The target was a toxin of the RelE/ParE family, from a type II toxin-antitoxin system of the Weeksellaceae. Its binding site lay mostly on β-strands, bordered by helices and loops, and offered exposed hydrophobic side chains along with backbone groups free to form hydrogen bonds. The binder was a nanobody of 123 residues. All structures here were predicted, and every verdict on binding was computed from them rather than measured.

Target sequence: MEVLLSSIAKNDIRLLMRVFKAEKERKDKYFLDKLKDTVQQIVKDSMQIGIKNKEMQVIKIENLPVTIHYIFEDNNHLLITAVFKE

Starting nanobody: QVQLQESGGGLVQPGGSLRLSCAASGFTFSDSIMGWVRQAPGEGREWVSAISGSGGQLYYADSVKGRFTIARDNVKNTLYLLMDSLKSDDTAVYYCARIGVRDPGQRTSKTYWGQGTQVTVSS

Co-folded model of the target and the binder:
Amino acid sequence: MEVLLSSIAKNDIRLLMRVFKAEKERKDKYFLDKLKDTVQQIVKDSMQIGIKNKEMQVIKIENLPVTIHYIFEDNNHLLITAVFKE
Amino acid sequence: QVQLQESGGGLVQPGGSLRLSCAASGFTFSDSIMGWVRQAPGEGREWVSAISGSGGQLYYADSVKGRFTIARDNVKNTLYLLMDSLKSDDTAVYYCARIGVRDPGQRTSKTYWGQGTQVTVSS
Repeated sequence: MEVLLSSIAKNDIRLLMRVFKAEKERKDKYFLDKLKDTVQQIVKDSMQIGIKNKEMQVIKIENLPVTIHYIFEDNNHLLITAVFKE
Repeated sequence: QVQLQESGGGLVQPGGSLRLSCAASGFTFSDSIMGWVRQAPGEGREWVSAISGSGGQLYYADSVKGRFTIARDNVKNTLYLLMDSLKSDDTAVYYCARIGVRDPGQRTSKTYWGQGTQVTVSS
């Protein structure tokens, strides 16, 4: 499974890294680690329950007010479309 | 009960503009991630845009960037899609959606859809 980031998602992540660092030292690293863990969970879940191609899905990152928006473009490509903070 | 009602569709010429509206009820609108999805004849659904509960973050598909603007009014519980520079490829039924959010440990969540409003772009 190849994971791709949209240009919007890349910008979202860069912004949130700055926002979290300003809130607390090392919270940007914590955010990045949890983001990576949650993306791995998305991939793992797709292996267990299958893929609904081209449907936007949203998952919350554990212990952060952040959601990951994603679409499976096909069985081999996961596109992260956006990363929202509440 | 979640209710979503779209309006504002119609027939326009290429280069024209439309504003779609979606009246929402039956849920806490300001806490919900909202979006627009469209479906052209004989095609799958395409996610057009999404907006965070506060309106502070936005998503646009590459096909509509720079031409479409998503907006929300959390006082009136209304979602908007401002469509400019319309092209024939924008012809579709447009649906308002309250996007389901999956919590960690859950495998699915439910997204709610309106009835749709037809947008037709033809010369």

Residues are numbered sequentially along each chain, not by an antibody scheme. In the starting model, I33 of the nanobody's CDR1 rested against target T67, H69 and F84. In CDR2, S52 and Q57 also met F84, while Y59 lay against target I8, M56, T81 and A82. CDR3 ran alongside target V58 to K60, and framework residues W47 and K65 added further contacts. Each variant was made from, and compared with, the best design so far, called the working design.

Once V101W was in the sequence, predicted affinity was far lower. The CDR3 valine had rested on target V58, and with tryptophan the nanobody could not be placed reliably. The large indole probably did not fit where the loop approached the target strand.

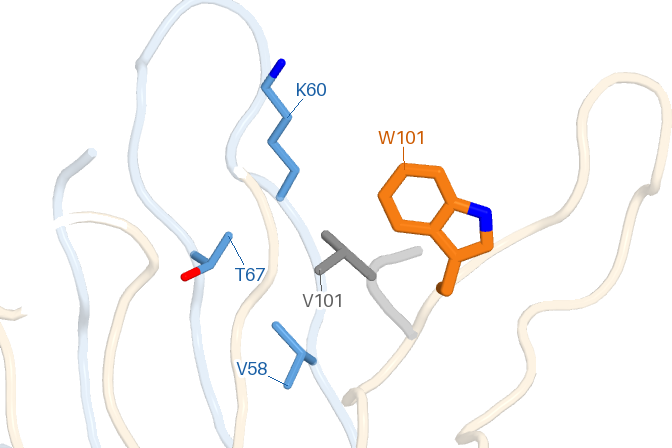
V101W is laid onto the earlier pose near target V58, K60 and T67, with the old side chain gray, the new one orange and target residues blue. Throughout, dashed lines are the polar contacts of just the one model drawn; a bond that most other predictions lack is treated as absent in the text.

A change was made to the binder's CDR2: Q57S. The computed outcome for binding was essentially no change. Glutamine had touched target F84 and hydrogen-bonded to the backbone of V83 and K85. Serine gave up only V83, while binder S54 gained a backbone hydrogen bond to target E86 and binder Y59 reached F84. These gains may have offset the loss, and glutamine stayed.

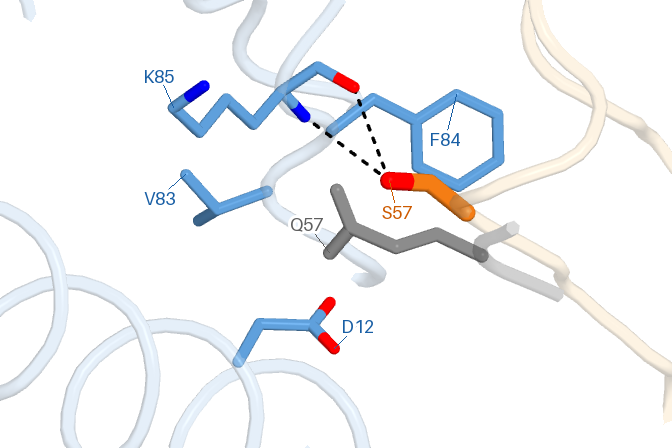
Binder Q57S is shown with target D12, V83, F84 and K85.

The I51M variant was dropped, as it was predicted to bind worse. Both side chains at this CDR2 position only grazed target F84, but binder Y59 lost its contact with target A82. Methionine may have unsettled the loop that presented Y59.

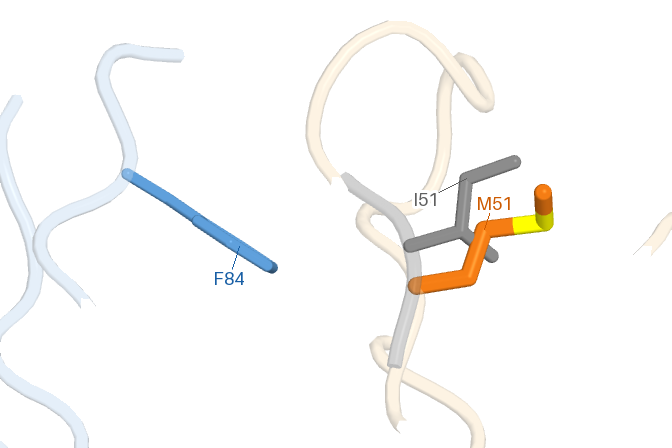
I51M is shown beside target F84.

With R107V in the sequence, expected affinity was about the same, and the replacement was not kept. Valine lay against target I49 just as arginine had, suggesting that nonpolar carbon atoms were enough for this CDR3 contact.

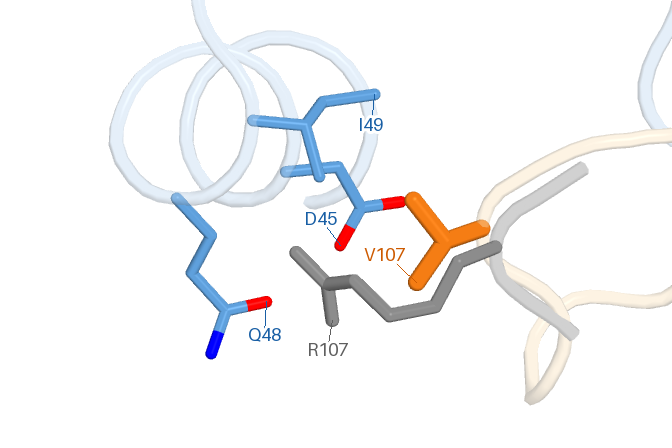
R107V appears with target D45, Q48 and I49.

A replacement was made in CDR3: R102K. The predicted outcome was an improvement in binding, and this variant became the working design. Arginine had formed a salt bridge with target D45, whereas lysine hydrogen-bonded to target Q57. Both residues bonded to target Y70, lay on I59 and paired their backbone with that of V58 and K60. Nearby, binder R107 gained a hydrogen bond to target Q48, and binder P104 left target K60. Lysine's smaller charged tip may have suited this polar spot better, enough to outweigh the lost salt bridge.

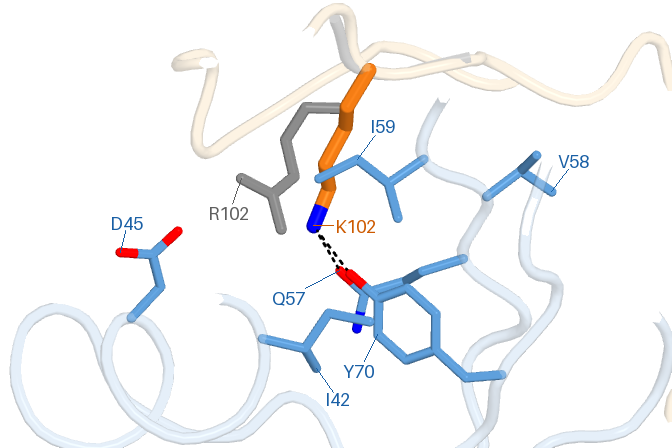
R102K is shown among target I42, D45, Q57, V58, I59 and Y70.

The K102Y variant was discarded, with far weaker modelled binding. Tyrosine hydrogen-bonded to target D45 and lay against D45, I49 and I59, but it lost lysine's bonds to target Q57 and Y70 and the backbone pairing with K60. Among other shifts, binder I33 exchanged target F84 for V58, and binder P104 left target E62. The ring seemed to find its contacts at the cost of the loop's alignment along the strand.

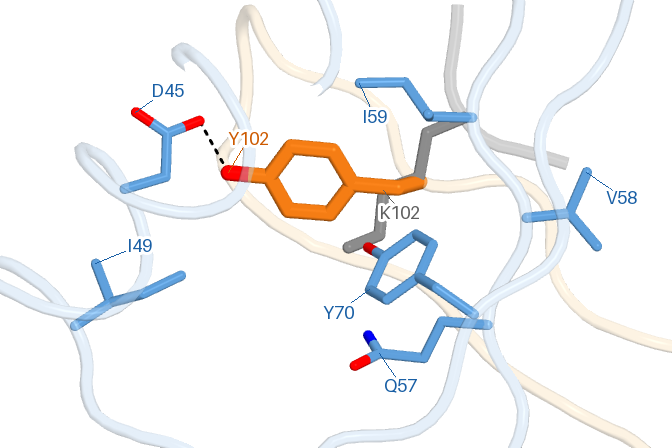
K102Y is shown among target D45, I49, Q57, V58, I59 and Y70.

Once S52G was in place, computed affinity fell sharply. Serine had touched target F84, while glycine made no lasting contact. Binder I33 also slipped from target T67 and F84 toward V58, and binder Q57 lost its bond to the target V83 backbone. Removing even this small side chain may have loosened CDR2 and the packing around the phenyl ring.

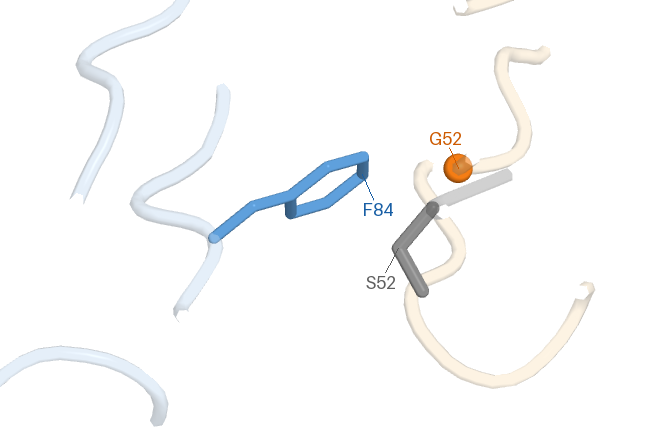
S52G is shown beside target F84.

The replacement I51M was made again, now alongside K102. The predicted outcome was a decline in binding. Position 51 remained at the fringe of target F84, and this time binder I33 lost target T67. A setback in both backgrounds suggested that isoleucine helped support neighbouring binder residues.

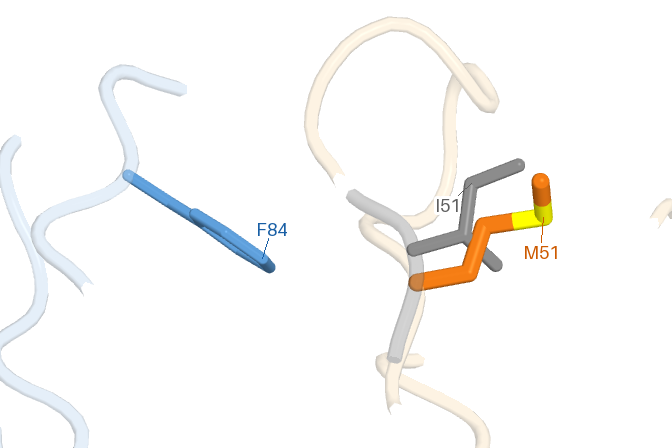
I51M appears next to target F84.

The K102E variant was rejected, being predicted to bind far worse. No dependable model of the complex emerged to compare with lysine's bonds to target Q57 and Y70. Glutamate would have put a negative charge near target D45, where the positive arginine and lysine had both been accommodated, so repulsion was a plausible cause.

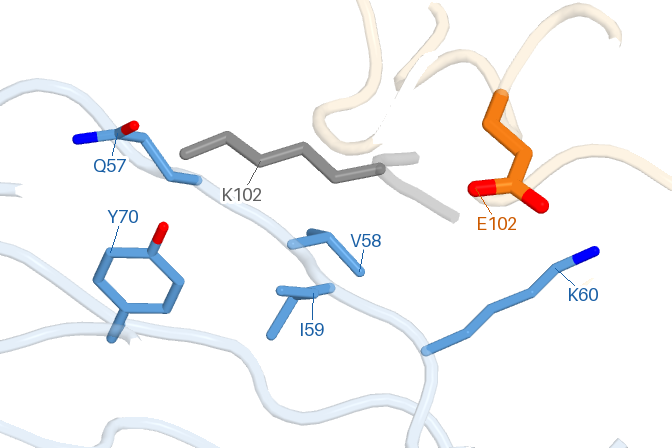
K102E is laid onto the earlier pose with target Q57, V58, I59, K60 and Y70.

With R107Y in the sequence, predicted affinity hardly moved. In the working design, arginine lay against target D45 and I49, formed a salt bridge with D45 and hydrogen-bonded to Q48. Tyrosine preserved everything but the salt bridge, which therefore seemed dispensable, as exposed ion pairs often are. Arginine was retained.

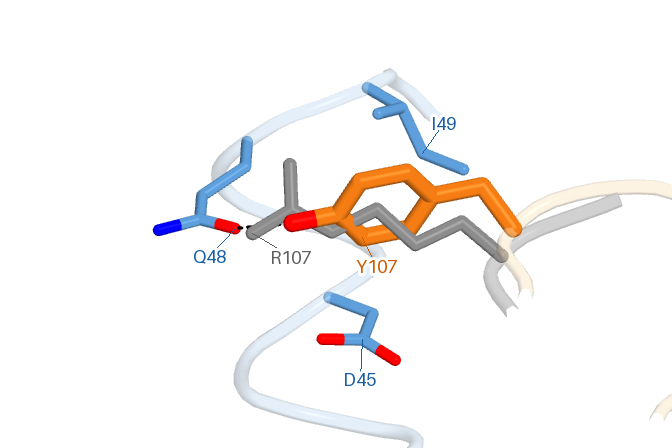
R107Y is shown with target D45, Q48 and I49.

A change was made to CDR3: G100H. The modelled outcome was weaker binding, so glycine stayed. Histidine, like glycine, scarcely reached target V58. Binder W47 and P104 gained contacts with target I71 and K60, respectively, but binder I33 lost target T67. The added side chain may have shifted the loops while offering the target little itself.

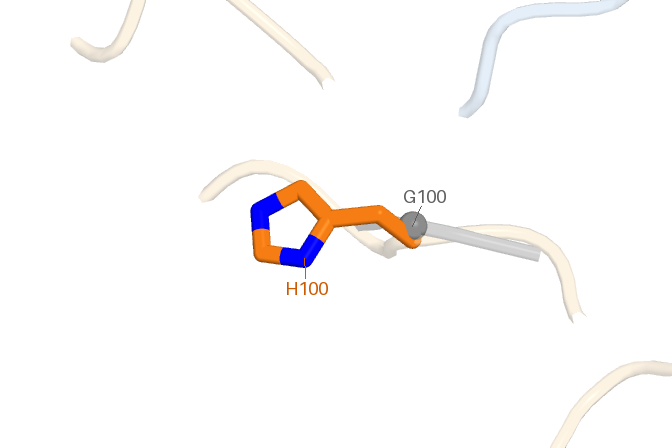
G100H is shown with no target residue near enough to draw.

The I33V variant was set aside, as it was expected to bind far worse. Isoleucine had spanned target T67, H69 and F84, whereas valine reached only H69. Both are hydrophobic and β-branched, so the loss pointed to the reach supplied by a single carbon.

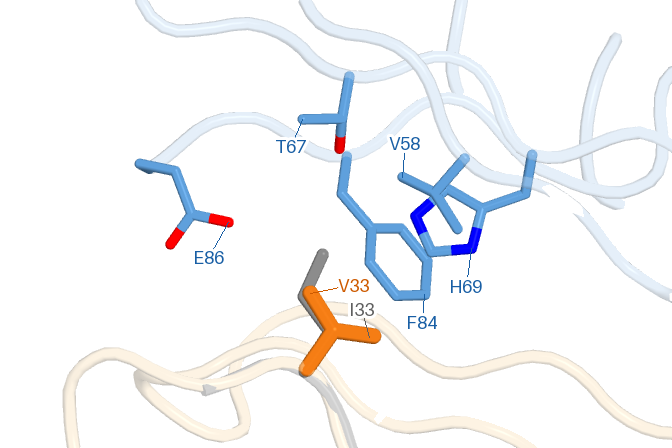
I33V appears with target V58, T67, H69, F84 and E86.

Once S52R was introduced, predicted affinity was much lower. Serine had fitted against target F84, but the arginine variant had no well-defined position on the target. A long, charged side chain probably crowded this spot. Together with the glycine result, this suggested a need for a side chain that was present but small.

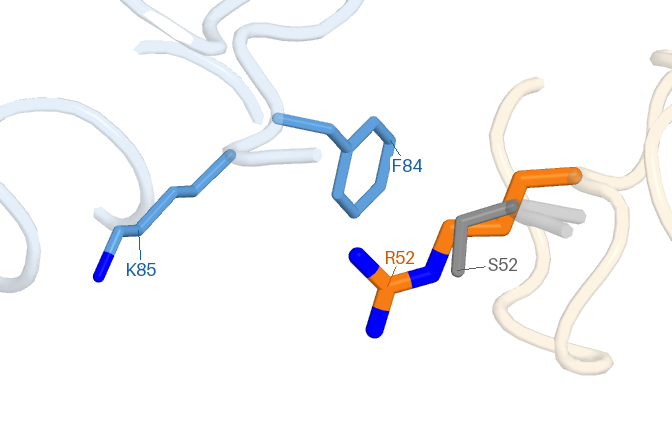
S52R is shown with target F84 and K85.

A replacement was made in CDR1: I33W. The computed outcome was a steep decline in binding. Isoleucine's fit across target T67, H69 and F84 gave way to a complex that could not be modelled with confidence. If valine had been too short for this surface, tryptophan was probably too bulky.

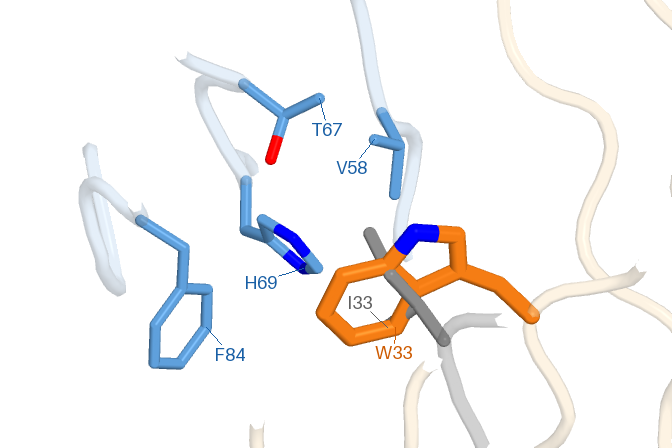
I33W is shown with target V58, T67, H69 and F84.

The L58M variant was kept: it was predicted to bind better and became the working design, with K102 still in place. Leucine and methionine alike only brushed target I8 and F84, and no contact changed elsewhere. The contacts therefore did not explain the gain, although this CDR2 position lay directly between the binder's interface residues Q57 and Y59.

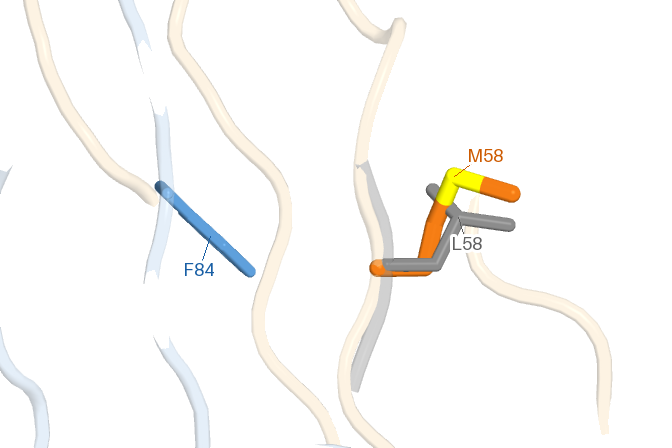
L58M is shown beside target F84.

With R107Y added to this new background, expected affinity was about unchanged, and arginine again stayed. Tyrosine still lay against target D45 and I49, but now lacked the hydrogen bond to Q48 as well as the salt bridge. Neither polar interaction appeared essential.

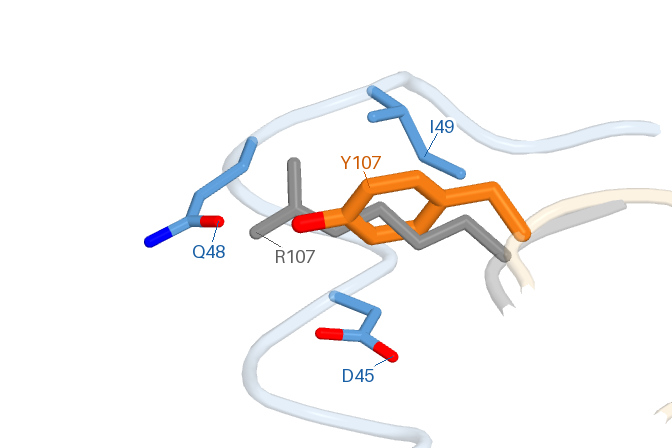
R107Y appears beside target D45, Q48 and I49.

A change was made to CDR2: Y59H. The predicted outcome was a large loss of binding. Histidine kept tyrosine's contacts with target I8 and A82, but traded M56 and T81 for F84 and H69, hydrogen-bonding to the latter. Binder I99 picked up target M56, while binder K65 lost its packing against target I8. The smaller, more polar ring probably covered this largely hydrophobic patch too poorly for a new hydrogen bond to compensate.

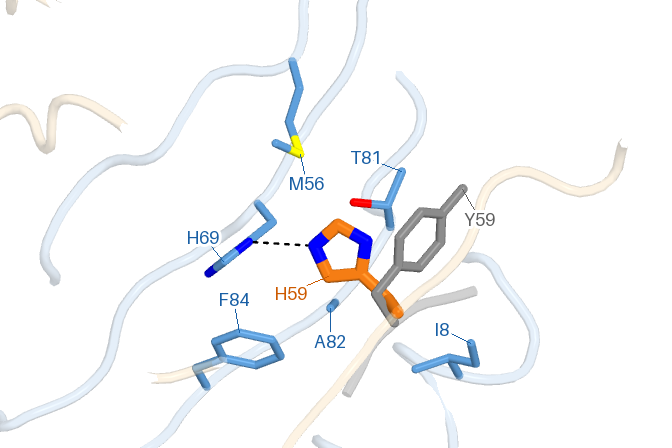
Y59H is shown among target I8, M56, H69, T81, A82 and F84.

The I51V variant brought neither gain nor loss in modelled binding and was not adopted. Valine, like isoleucine, made only glancing contact with target F84. Since methionine had fared worse, a compact β-branched shape may have been what this position needed.

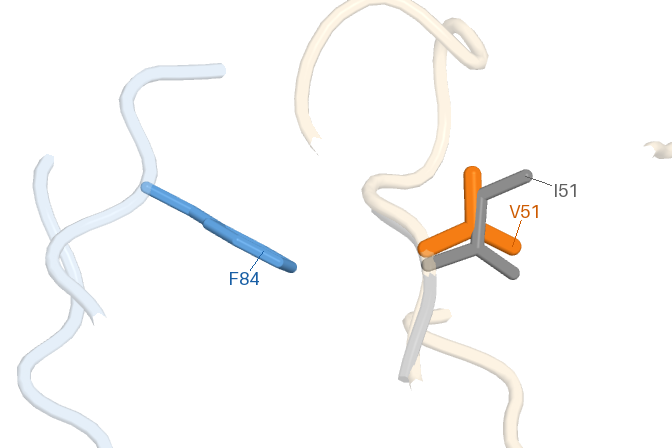
I51V is shown beside target F84.

Once G100E was in the sequence, computed affinity was lower, and the working design stood. Glutamate hardly touched target V58, as had been true of glycine, and binder I33 lost target T67. The same contact had gone with histidine, suggesting that glycine's small size or backbone freedom mattered more than the chemistry of its replacement.

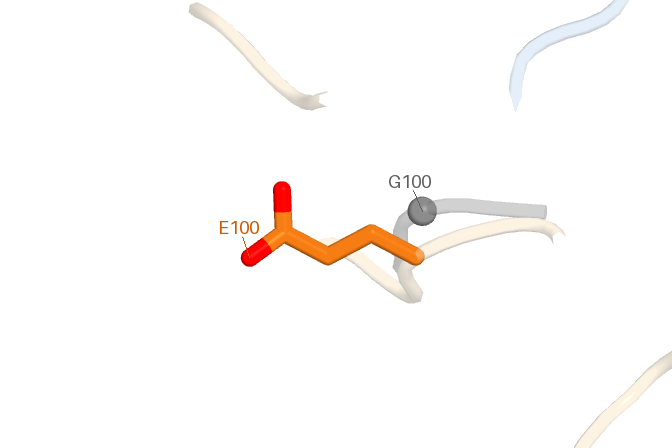
G100E is shown with no target residue close enough to include.

The best design overall carried R102K and L58M. It was predicted to bind better than the starting nanobody, and its interface was modelled with confidence.

Final nanobody: QVQLQESGGGLVQPGGSLRLSCAASGFTFSDSIMGWVRQAPGEGREWVSAISGSGGQMYYADSVKGRFTIARDNVKNTLYLLMDSLKSDDTAVYYCARIGVKDPGQRTSKTYWGQGTQVTVSS

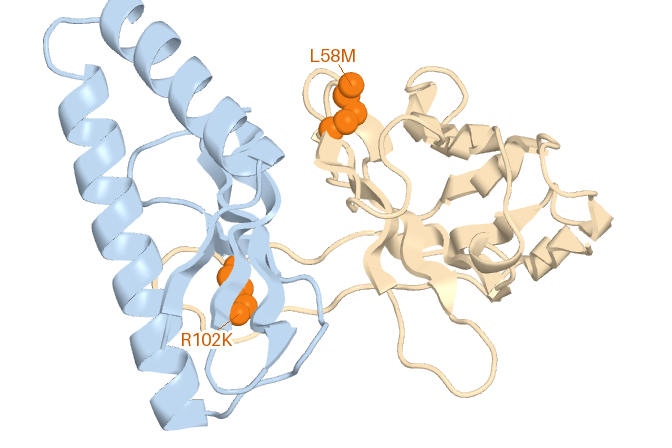
The final complex shows the target in pale blue and the binder in pale orange, with the side chains from R102K and L58M as orange spheres.

Against this target, the predictions favored a binder that fitted closely around target F84 and aligned CDR3 with the strand from target V58 to K60. Near F84, they preferred isoleucine at binder position 33 and a small serine at 52, with tyrosine at 59 covering target I8, M56, T81 and A82. Along the strand, they preferred a compact valine at binder position 101 and lysine at 102, which combined backbone pairing with hydrogen bonds to target Q57 and Y70.

Binder residues with little direct contact also counted: the models favored a β-branched residue at 51, methionine at 58 and glycine at 100. Binder positions 57 and 107 tolerated the replacements tried. The changes to avoid were added bulk at 33, 52 or 101, a trimmed side chain at 33 or 52, histidine at 59, and an aromatic or acidic residue at 102.